The target is a DUF2059 domain-containing protein from Pseudomonadota.

Target sequence: MLATCTTVALAWAGHAVAAETPMVTGEQWTKSSEDVKKAYLIGMVNLMQVEVAYGGNNPPSDAQSFLPRLAKGLQGQTLDSVREGLNRWYGANPGRLQRPVLETIWFEMAVPGLKK

Starting nanobody, numbered sequentially along the chain: QVQLQESGGGLVQAGGSLRLSCAASERPVSRISMGWYRQAPGKEREFVATIHFSGSTDYADSVKGRFTISRDNAKNTVYLQMNSLKPEDTAVYYCAAEDFYGPYDIQYWGQGTQVTVSS

A model of the two together, with the target as the first chain:
Amino acid sequence: MLATCTTVALAWAGHAVAAETPMVTGEQWTKSSEDVKKAYLIGMVNLMQVEVAYGGNNPPSDAQSFLPRLAKGLQGQTLDSVREGLNRWYGANPGRLQRPVLETIWFEMAVPGLKK
Amino acid sequence: QVQLQESGGGLVQAGGSLRLSCAASERPVSRISMGWYRQAPGKEREFVATIHFSGSTDYADSVKGRFTISRDNAKNTVYLQMNSLKPEDTAVYYCAAEDFYGPYDIQYWGQGTQVTVSS
């Protein structure tokens, strides 16, 4: 088996199916303009807003839902502070650019906000 | 709750190889991000390698080209293949997992496995 063929096939298979779009990583993030970064975060925030609106006074438990916990963990943040926090984290961690942006937001920013 | 058990540490001569294993329970390794960190005496714990839930990998600059992280979903295990070992690789190696689902503020750590590289 040719290792190079396997690698190429895996990369393109993700792009052939729209529902399997690859996760945005630090590599794509750091190469993007600040306006594109902001648009990405607005998409995330809008999804959080929809989840919170539908949950009303009866949100799902933490074990069952990521989005309400993400929203709570980011309560003290603005779009700009999250964007700048991601810029700083990937700038300080050049060996970790393949980390998905949503994973970085969750574990480095939201989880610390949930502990207080 | 994810539980992690490391194995494969030991004493090896410089230039040699070891393979570390981290068996996970309660959660499929394909649905979590798992990695390896190490701590030498008197130093802070440092990042070594991670395989993210997406399958992408990251390596610390000091180990790129020598270490390879992989996972075997059937055995629910993550491996760290360490080649061309150097005395500065001597440390306790910890497996760690980050899980989006389940208790959200718990990072899971193994108890560590000692790797000693003699010159």

The structures and binding effects described here may be plausible, but all are predictions and none is measured.

## Mutant 1: H52Q

What happens when glutamine replaces H52 in the binder's CDR2? The histidine rests against target R99 and P100 and hydrogen-bonds to target E103.

The result is a large predicted loss relative to the starting design, which remains the current lead. The mutant cannot be placed reliably on the target. Glutamine can also form hydrogen bonds, so polarity alone is apparently not enough here.

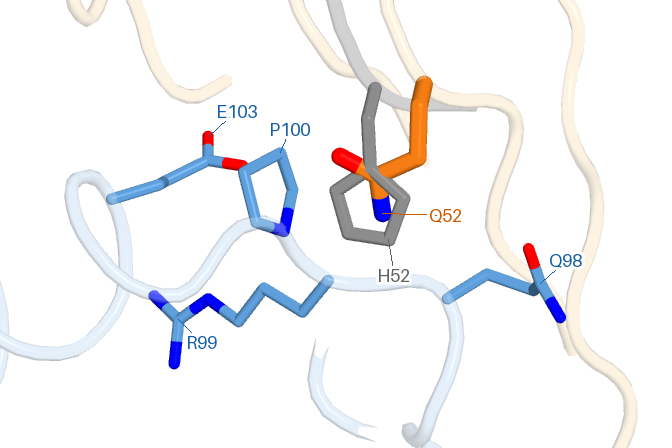
H52Q beside target Q98, R99, P100 and E103, with the old side chain in gray, the new one in orange and target residues in blue. These views use one predicted model apiece and draw its polar contacts as dashes; the discussion ignores those that don't recur across predictions.

## Mutant 2: S54W

How does the binder respond to S54W, which puts tryptophan at a CDR2 position that only grazes target M23 and P100?

This mutation is expected to hurt badly. No dependable bound structure emerges, so the cause is uncertain, but there may be no room for so large a ring in place of serine.

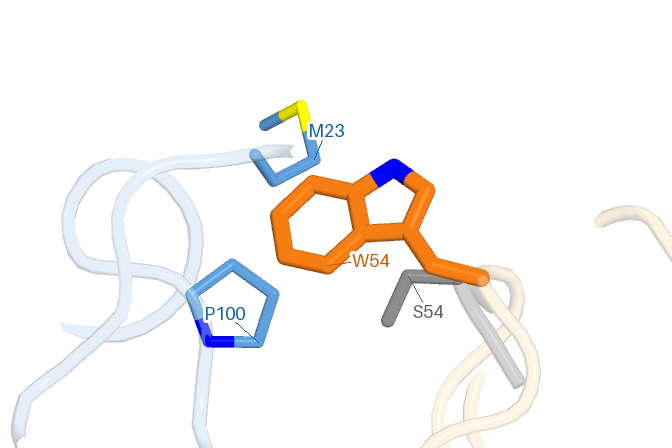
S54W near target M23 and P100, with the mutant laid onto the earlier design's pose.

## Mutant 3: F100L

Binder F100, in CDR3, lies against target F66, E103, W106 and F107. What does leucine do in its place?

Predicted binding is about the same, and the mutation is not kept. Leucine still touches the target's aromatic F66, W106 and F107, loses contact with E103, and makes a backbone hydrogen bond to target R69. This patch seems to accept a nonpolar partner that is not aromatic.

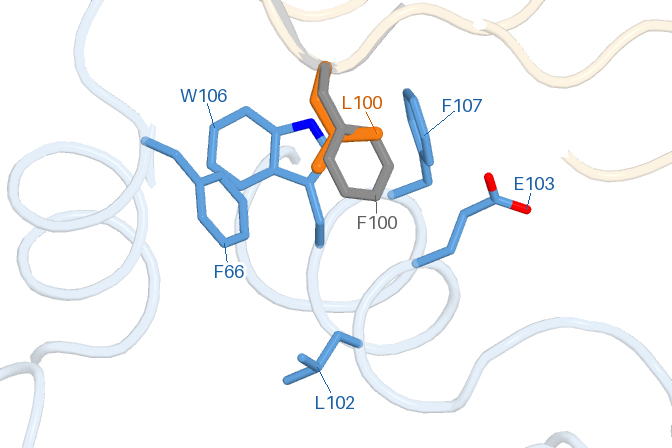
F100L among target F66, L102, E103, W106 and F107.

## Mutant 4: F100T

What if the same binder phenylalanine, next to target F66, E103, W106 and F107, becomes threonine?

F100T is expected to hurt, so the current lead stands. Threonine touches target W106 and F107, and its backbone bonds to target R69, but the contacts with F66 and E103 are gone. A small side chain bearing a hydroxyl is probably a poorer match for this greasy surface than a purely nonpolar one.

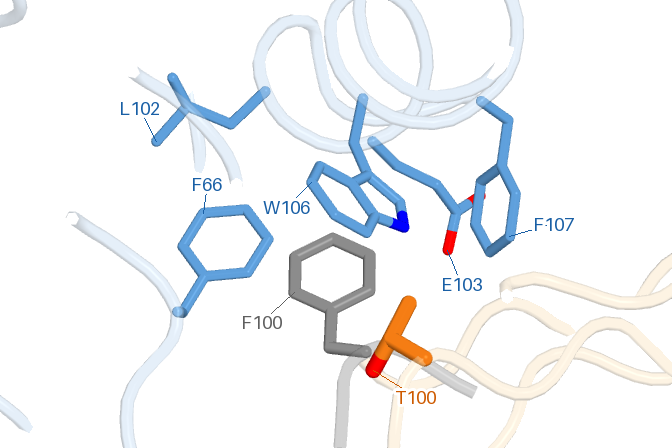
F100T with target F66, L102, E103, W106 and F107.

## Mutant 5: H52M and Y104E

What comes of pairing H52M with Y104E? Binder H52 contacts target R99, P100 and E103, while Y104, in CDR3, leans on target L114.

The pair brings a large predicted loss and is dropped. With no trustworthy model of the complex, neither mutation can be singled out. Methionine cannot reproduce histidine's hydrogen bond, and glutamate is an unlikely partner for leucine, so either could contribute.

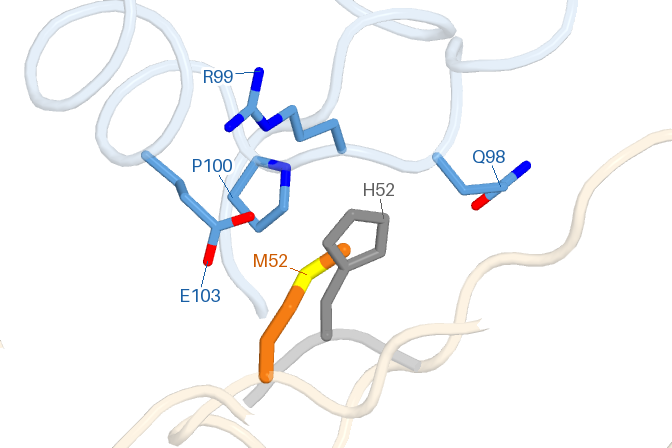
H52M near target Q98, R99, P100 and E103.

## Mutant 6: G102S

G102 in the binder's CDR3 has no lasting contact with the target. Does changing it to serine matter?

The prediction is essentially unchanged, and glycine stays. Serine only brushes target R69, presumably too lightly to add anything.

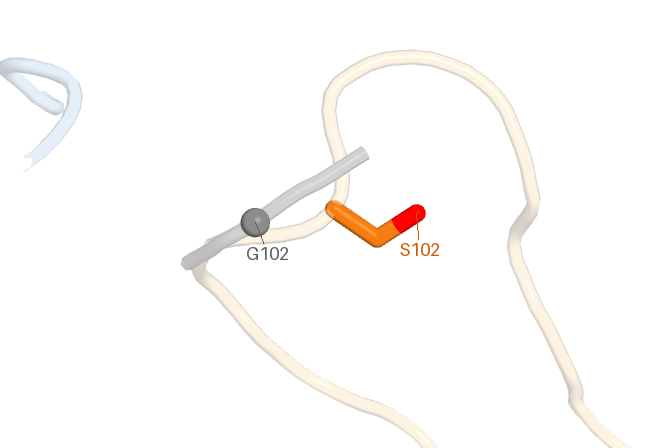
G102S, with the old binder laid onto the new pose and no target residue close enough to be drawn.

## Mutant 7: H52Y

How does tyrosine fare in place of binder H52, which sits against target R99 and P100 and bonds to target E103?

H52Y is expected to help, and this mutant becomes the current lead. Tyrosine gives up the bond to E103, lies along target Q98, R99 and P100, and hydrogen-bonds to target R96. The likely advantage is reach: its ring can cover this target loop while its hydroxyl meets the arginine.

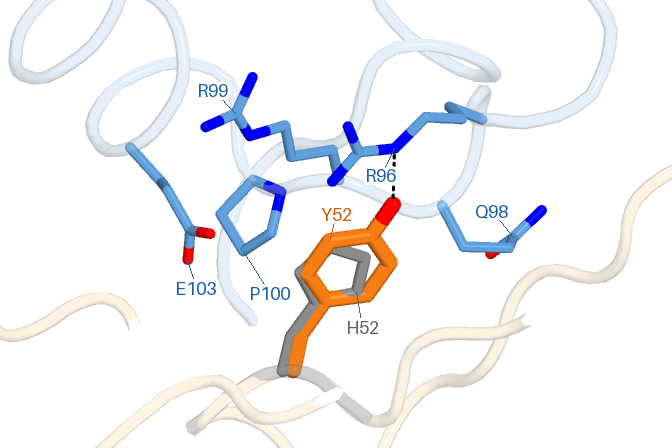
H52Y with target R96, Q98, R99, P100 and E103.

## Mutant 8: I106G

With Y52 in place, what is the effect of I106G, which removes a CDR3 side chain that makes only glancing contact with target K115?

It gives a predicted gain, and the current lead now carries H52Y and I106G. Glycine merely skims target F107, so the contacts do not explain the result. Less bulk or a freer backbone may let CDR3 settle more comfortably.

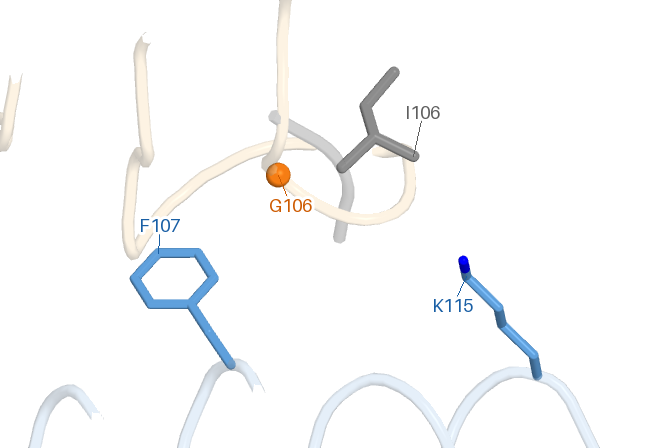
I106G near target F107 and K115.

## Mutant 9: Y52E and Y104W

What do Y52E and Y104W do together? In the current lead, binder Y52 bonds to target R96 and covers Q98, R99 and P100, while binder Y104 just reaches target R69.

They are expected to hurt, and neither is carried forward. Binder E52 keeps the loop contacts and forms a salt bridge with target R96, but it also sits near the negative charge of target E103. Binder W104 finds no steady partner. Elsewhere, binder T50 meets target R96, binder F100 meets target L102, and binder S56 trades its hydrogen bond to the backbone of target Q98 for simple contact. Repulsion from E103 may offset the salt bridge, though the tryptophan could share the blame.

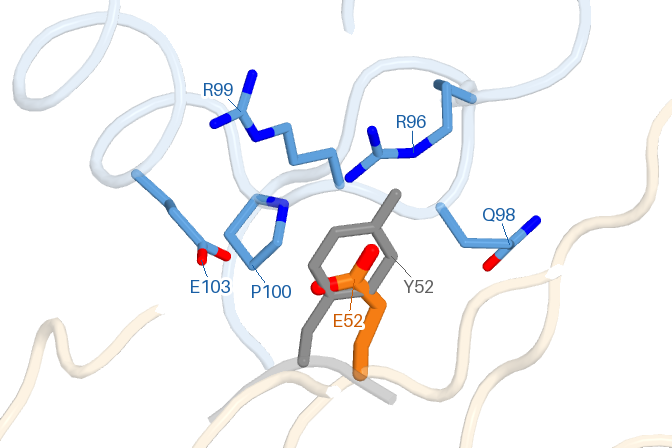
Y52E beside target R96, Q98, R99, P100 and E103.

## Mutant 10: Y52R

Suppose arginine replaces binder Y52, the partner of target R96, Q98, R99 and P100. What follows?

A large predicted loss follows, and tyrosine is retained. The mutant has no convincing placement on the target. A reasonable inference is that a positive side chain is unwelcome so close to target R96 and R99.

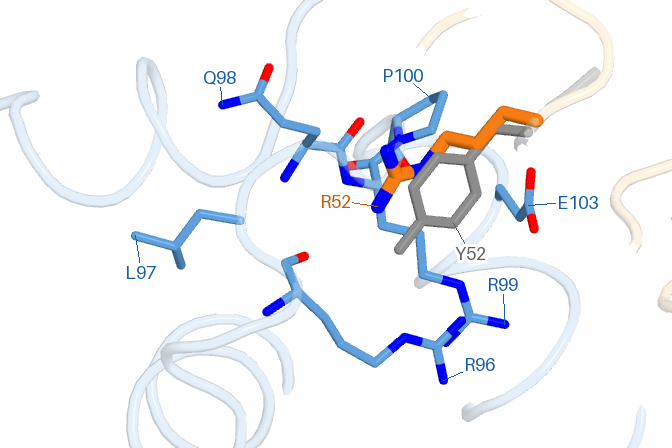
Y52R laid onto the earlier design's pose, with target R96 through P100 and E103.

## Mutant 11: D58H and Q107M

Binder D58, in CDR2, touches target G95, R96 and Q98 and hydrogen-bonds to the Q98 backbone. Binder Q107, in CDR3, rests on target F107. How do D58H and Q107M change things?

The combination is expected to hurt severely and is set aside. No reliable complex is available to inspect. A compact, negative aspartate should suit a loop offering backbone amides and arginines, and histidine may not, but its effect cannot be separated from that of Q107M.

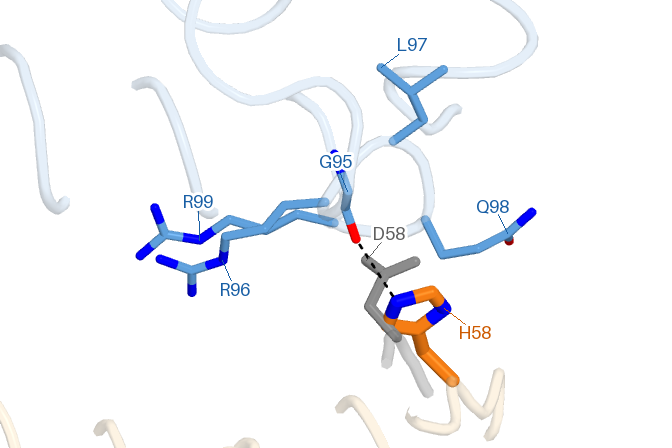
D58H alongside target G95, R96, L97, Q98 and R99.

## Mutant 12: F100P and Q107R

What happens when CDR3 takes both F100P and Q107R? In the current lead, binder F100 contacts target F66, E103, W106 and F107 and bonds through its backbone to target R69. Binder Q107 lies against target F107.

The outcome is a predicted gain, and both mutations join the current lead. Binder P100 keeps the R69 bond and the contacts with target W106 and F107. Binder R107 stays on target F107 and adds a salt bridge to target E108, although it comes near the like charge of target R99. Binder Y101 picks up target A63, while binder G102 loses a backbone bond to target R69.

Proline may stiffen the loop while keeping it nonpolar, and arginine may benefit from the acidic neighbor. The credit belongs to the pair, since neither is tested alone.

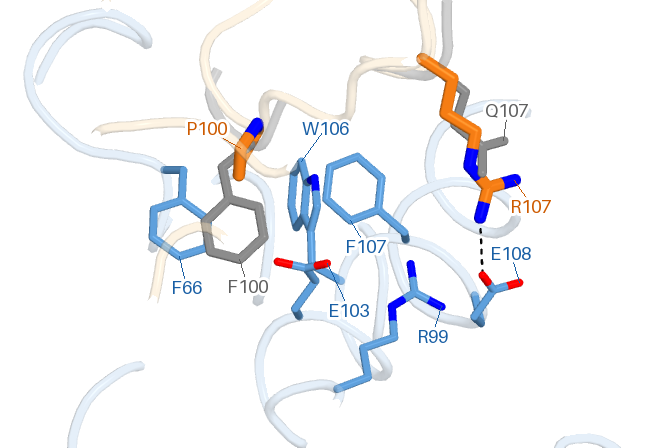
F100P and Q107R with target F66, R99, E103, W106, F107 and E108.

## Mutant 13: F53Y and Y101L

Binder F53 nestles against target M23, P100 and E103, and binder Y101 against target D62, A63 and F66. What is the effect of F53Y with Y101L?

This pair is expected to hurt, leaving the current lead as it is. Binder Y53 retains only target E103, and L101 makes just a faint contact with target F66. Binder S56 loses its bond to target Q98, and binder R107 slips off target F107.

There are some compensations: binder P100 reaches target F66, binder D105 reaches target V111, the backbone of binder Y104 bonds to target R69, and binder E98 is no longer close to target E108. Poorer packing at the mutated sites probably outweighs these, though the share of each is unknown.

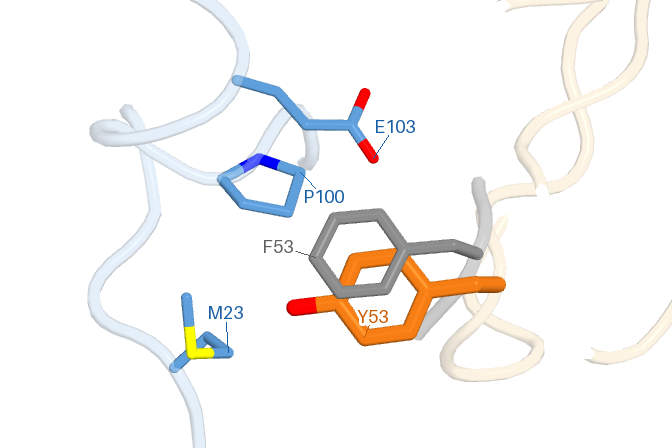
F53Y next to target M23, P100 and E103.

## Mutant 14: Y52F

What does Y52F do? It removes only the hydroxyl from a binder residue that bonds to target R96 and lies along Q98, R99 and P100.

The predicted loss is large, so tyrosine stays. Phenylalanine still covers target Q98, R99 and P100 but cannot hydrogen-bond to R96. Binder S56 also loses its bond to the target Q98 backbone, and binder D58 loses touch with target G95. This single mutation isolates the hydroxyl, which seems both to engage R96 and to hold the rest of CDR2 in position.

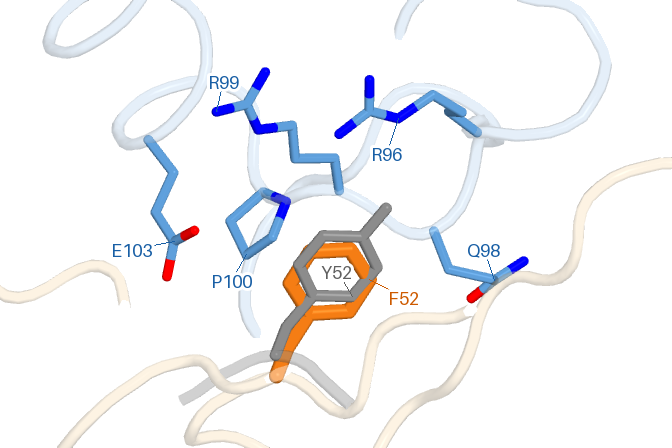
Y52F with target R96, Q98, R99, P100 and E103.

## Mutant 15: D58N and D99L

How does the binder fare with D58N and D99L, each removing a negative charge? Its D58 contacts target G95, R96 and Q98 and bonds to the backbone of target Q98 and R99. Its D99 lightly touches target F107.

Together they are expected to hurt greatly, and both are discarded. Binder N58 keeps the same neighbors but now bonds to the backbone of target G95 and Q98, while L99 still only grazes target F107.

CDR3 contacts shift too. The backbone bond of binder P100 moves from target R69 to W106, and the salt bridge of binder D105 moves from target K115 to R69. Binder Y101 loses target A63, and binder R107 approaches the like charge of target R96. Losing negative charge opposite an arginine-rich surface is a plausible cause, but either mutation could be responsible.

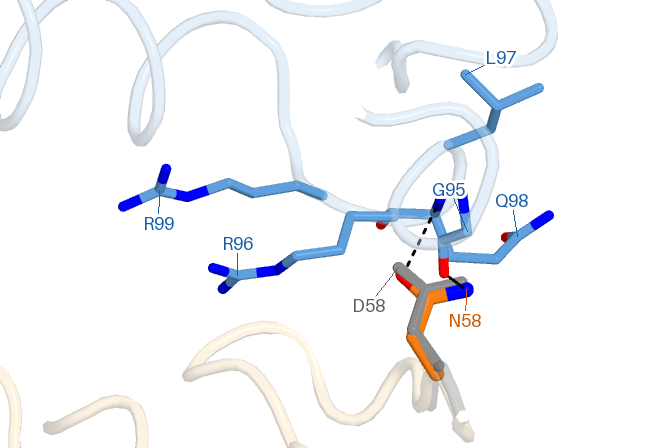
D58N beside target G95, R96, L97, Q98 and R99.

## Mutant 16: R107H

Binder R107 rests on target F107, forms a salt bridge with target E108 and sits near target R99. What if it becomes histidine?

Predicted binding stays about level, and the current lead keeps arginine. Histidine holds the contact with target F107 while shedding both the salt bridge and the repulsion from R99. Those effects may cancel, and the salt bridge does not appear essential.

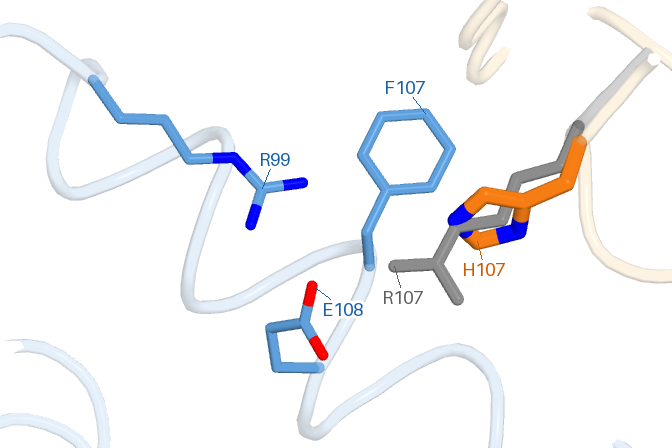
R107H near target R99, F107 and E108.

## Mutant 17: E98L and D99Y

What results from E98L with D99Y? Binder E98 forms a salt bridge with target R99 and touches target F107, while lying close to the acidic target residues E103 and E108. Binder D99 only skims target F107.

The result is a predicted loss, and the pair is not adopted. Binder L98 sits against target E103 and F107, while Y99 still makes little contact with F107. The salt bridge may be worth more than the relief from nearby like charges, although D99Y could also contribute.

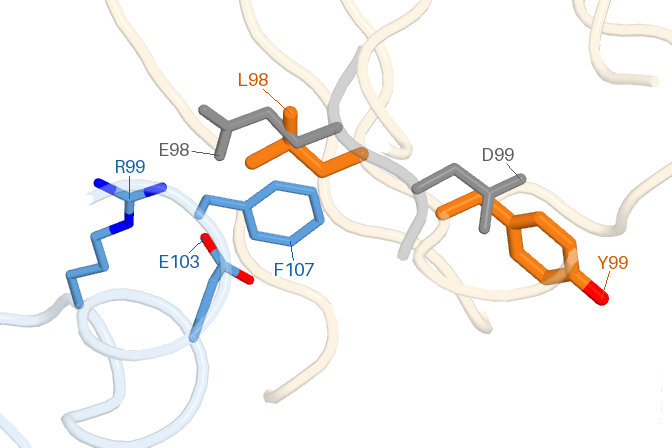
E98L and D99Y with target R99, E103 and F107.

## The best design

Mutant 12 ranks highest. It carries H52Y, F100P, I106G and Q107R, which together give a large predicted gain over the starting nanobody and a confidently modelled interface.

Its sequence: QVQLQESGGGLVQAGGSLRLSCAASERPVSRISMGWYRQAPGKEREFVATIYFSGSTDYADSVKGRFTISRDNAKNTVYLQMNSLKPEDTAVYYCAAEDPYGPYDGRYWGQGTQVTVSS

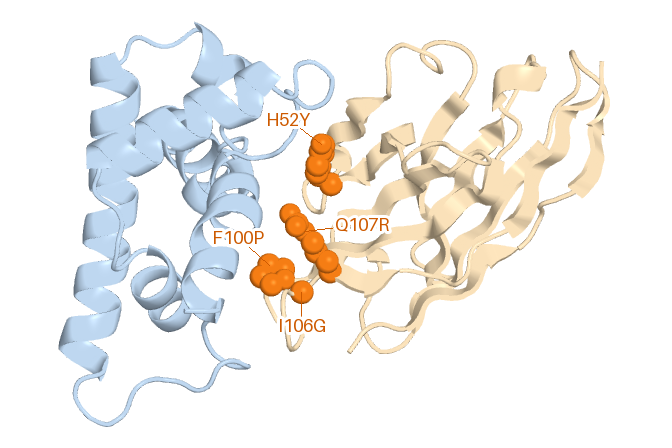
The whole final complex, with the target in pale blue, the binder in pale orange and the side chains that differ from the start as orange spheres.

## What this target wants

Along the target loop from G95 to P100, the predictions favor close packing combined with well-placed hydrogen bonds. Tyrosine at binder position 52 is the clearest preference, with its hydroxyl on target R96, a residue also met by the binder's framework Y37 and F47. Binder S56 and D58 bond to the loop's backbone, and binder E98 pairs with target R99. Keeping D58 and E98 acidic looks prudent, though that evidence comes from double mutants. Nearby, binder F53 covers target M23 and P100, and binder S33 bonds to target E103.

At the target's aromatic patch of F66, W106 and F107, the predictions favor a nonpolar residue at binder position 100: phenylalanine, leucine or, alongside Q107R, proline. Binder Y101 extends the contact to target D62 and A63, and binder D105 pairs with target K115. Glycine is preferred to isoleucine at binder position 106, and arginine or histidine serves at 107.

The predictions argue against glutamine, arginine or phenylalanine at binder position 52, tryptophan at 54 and threonine at 100, and against combining F53Y with Y101L.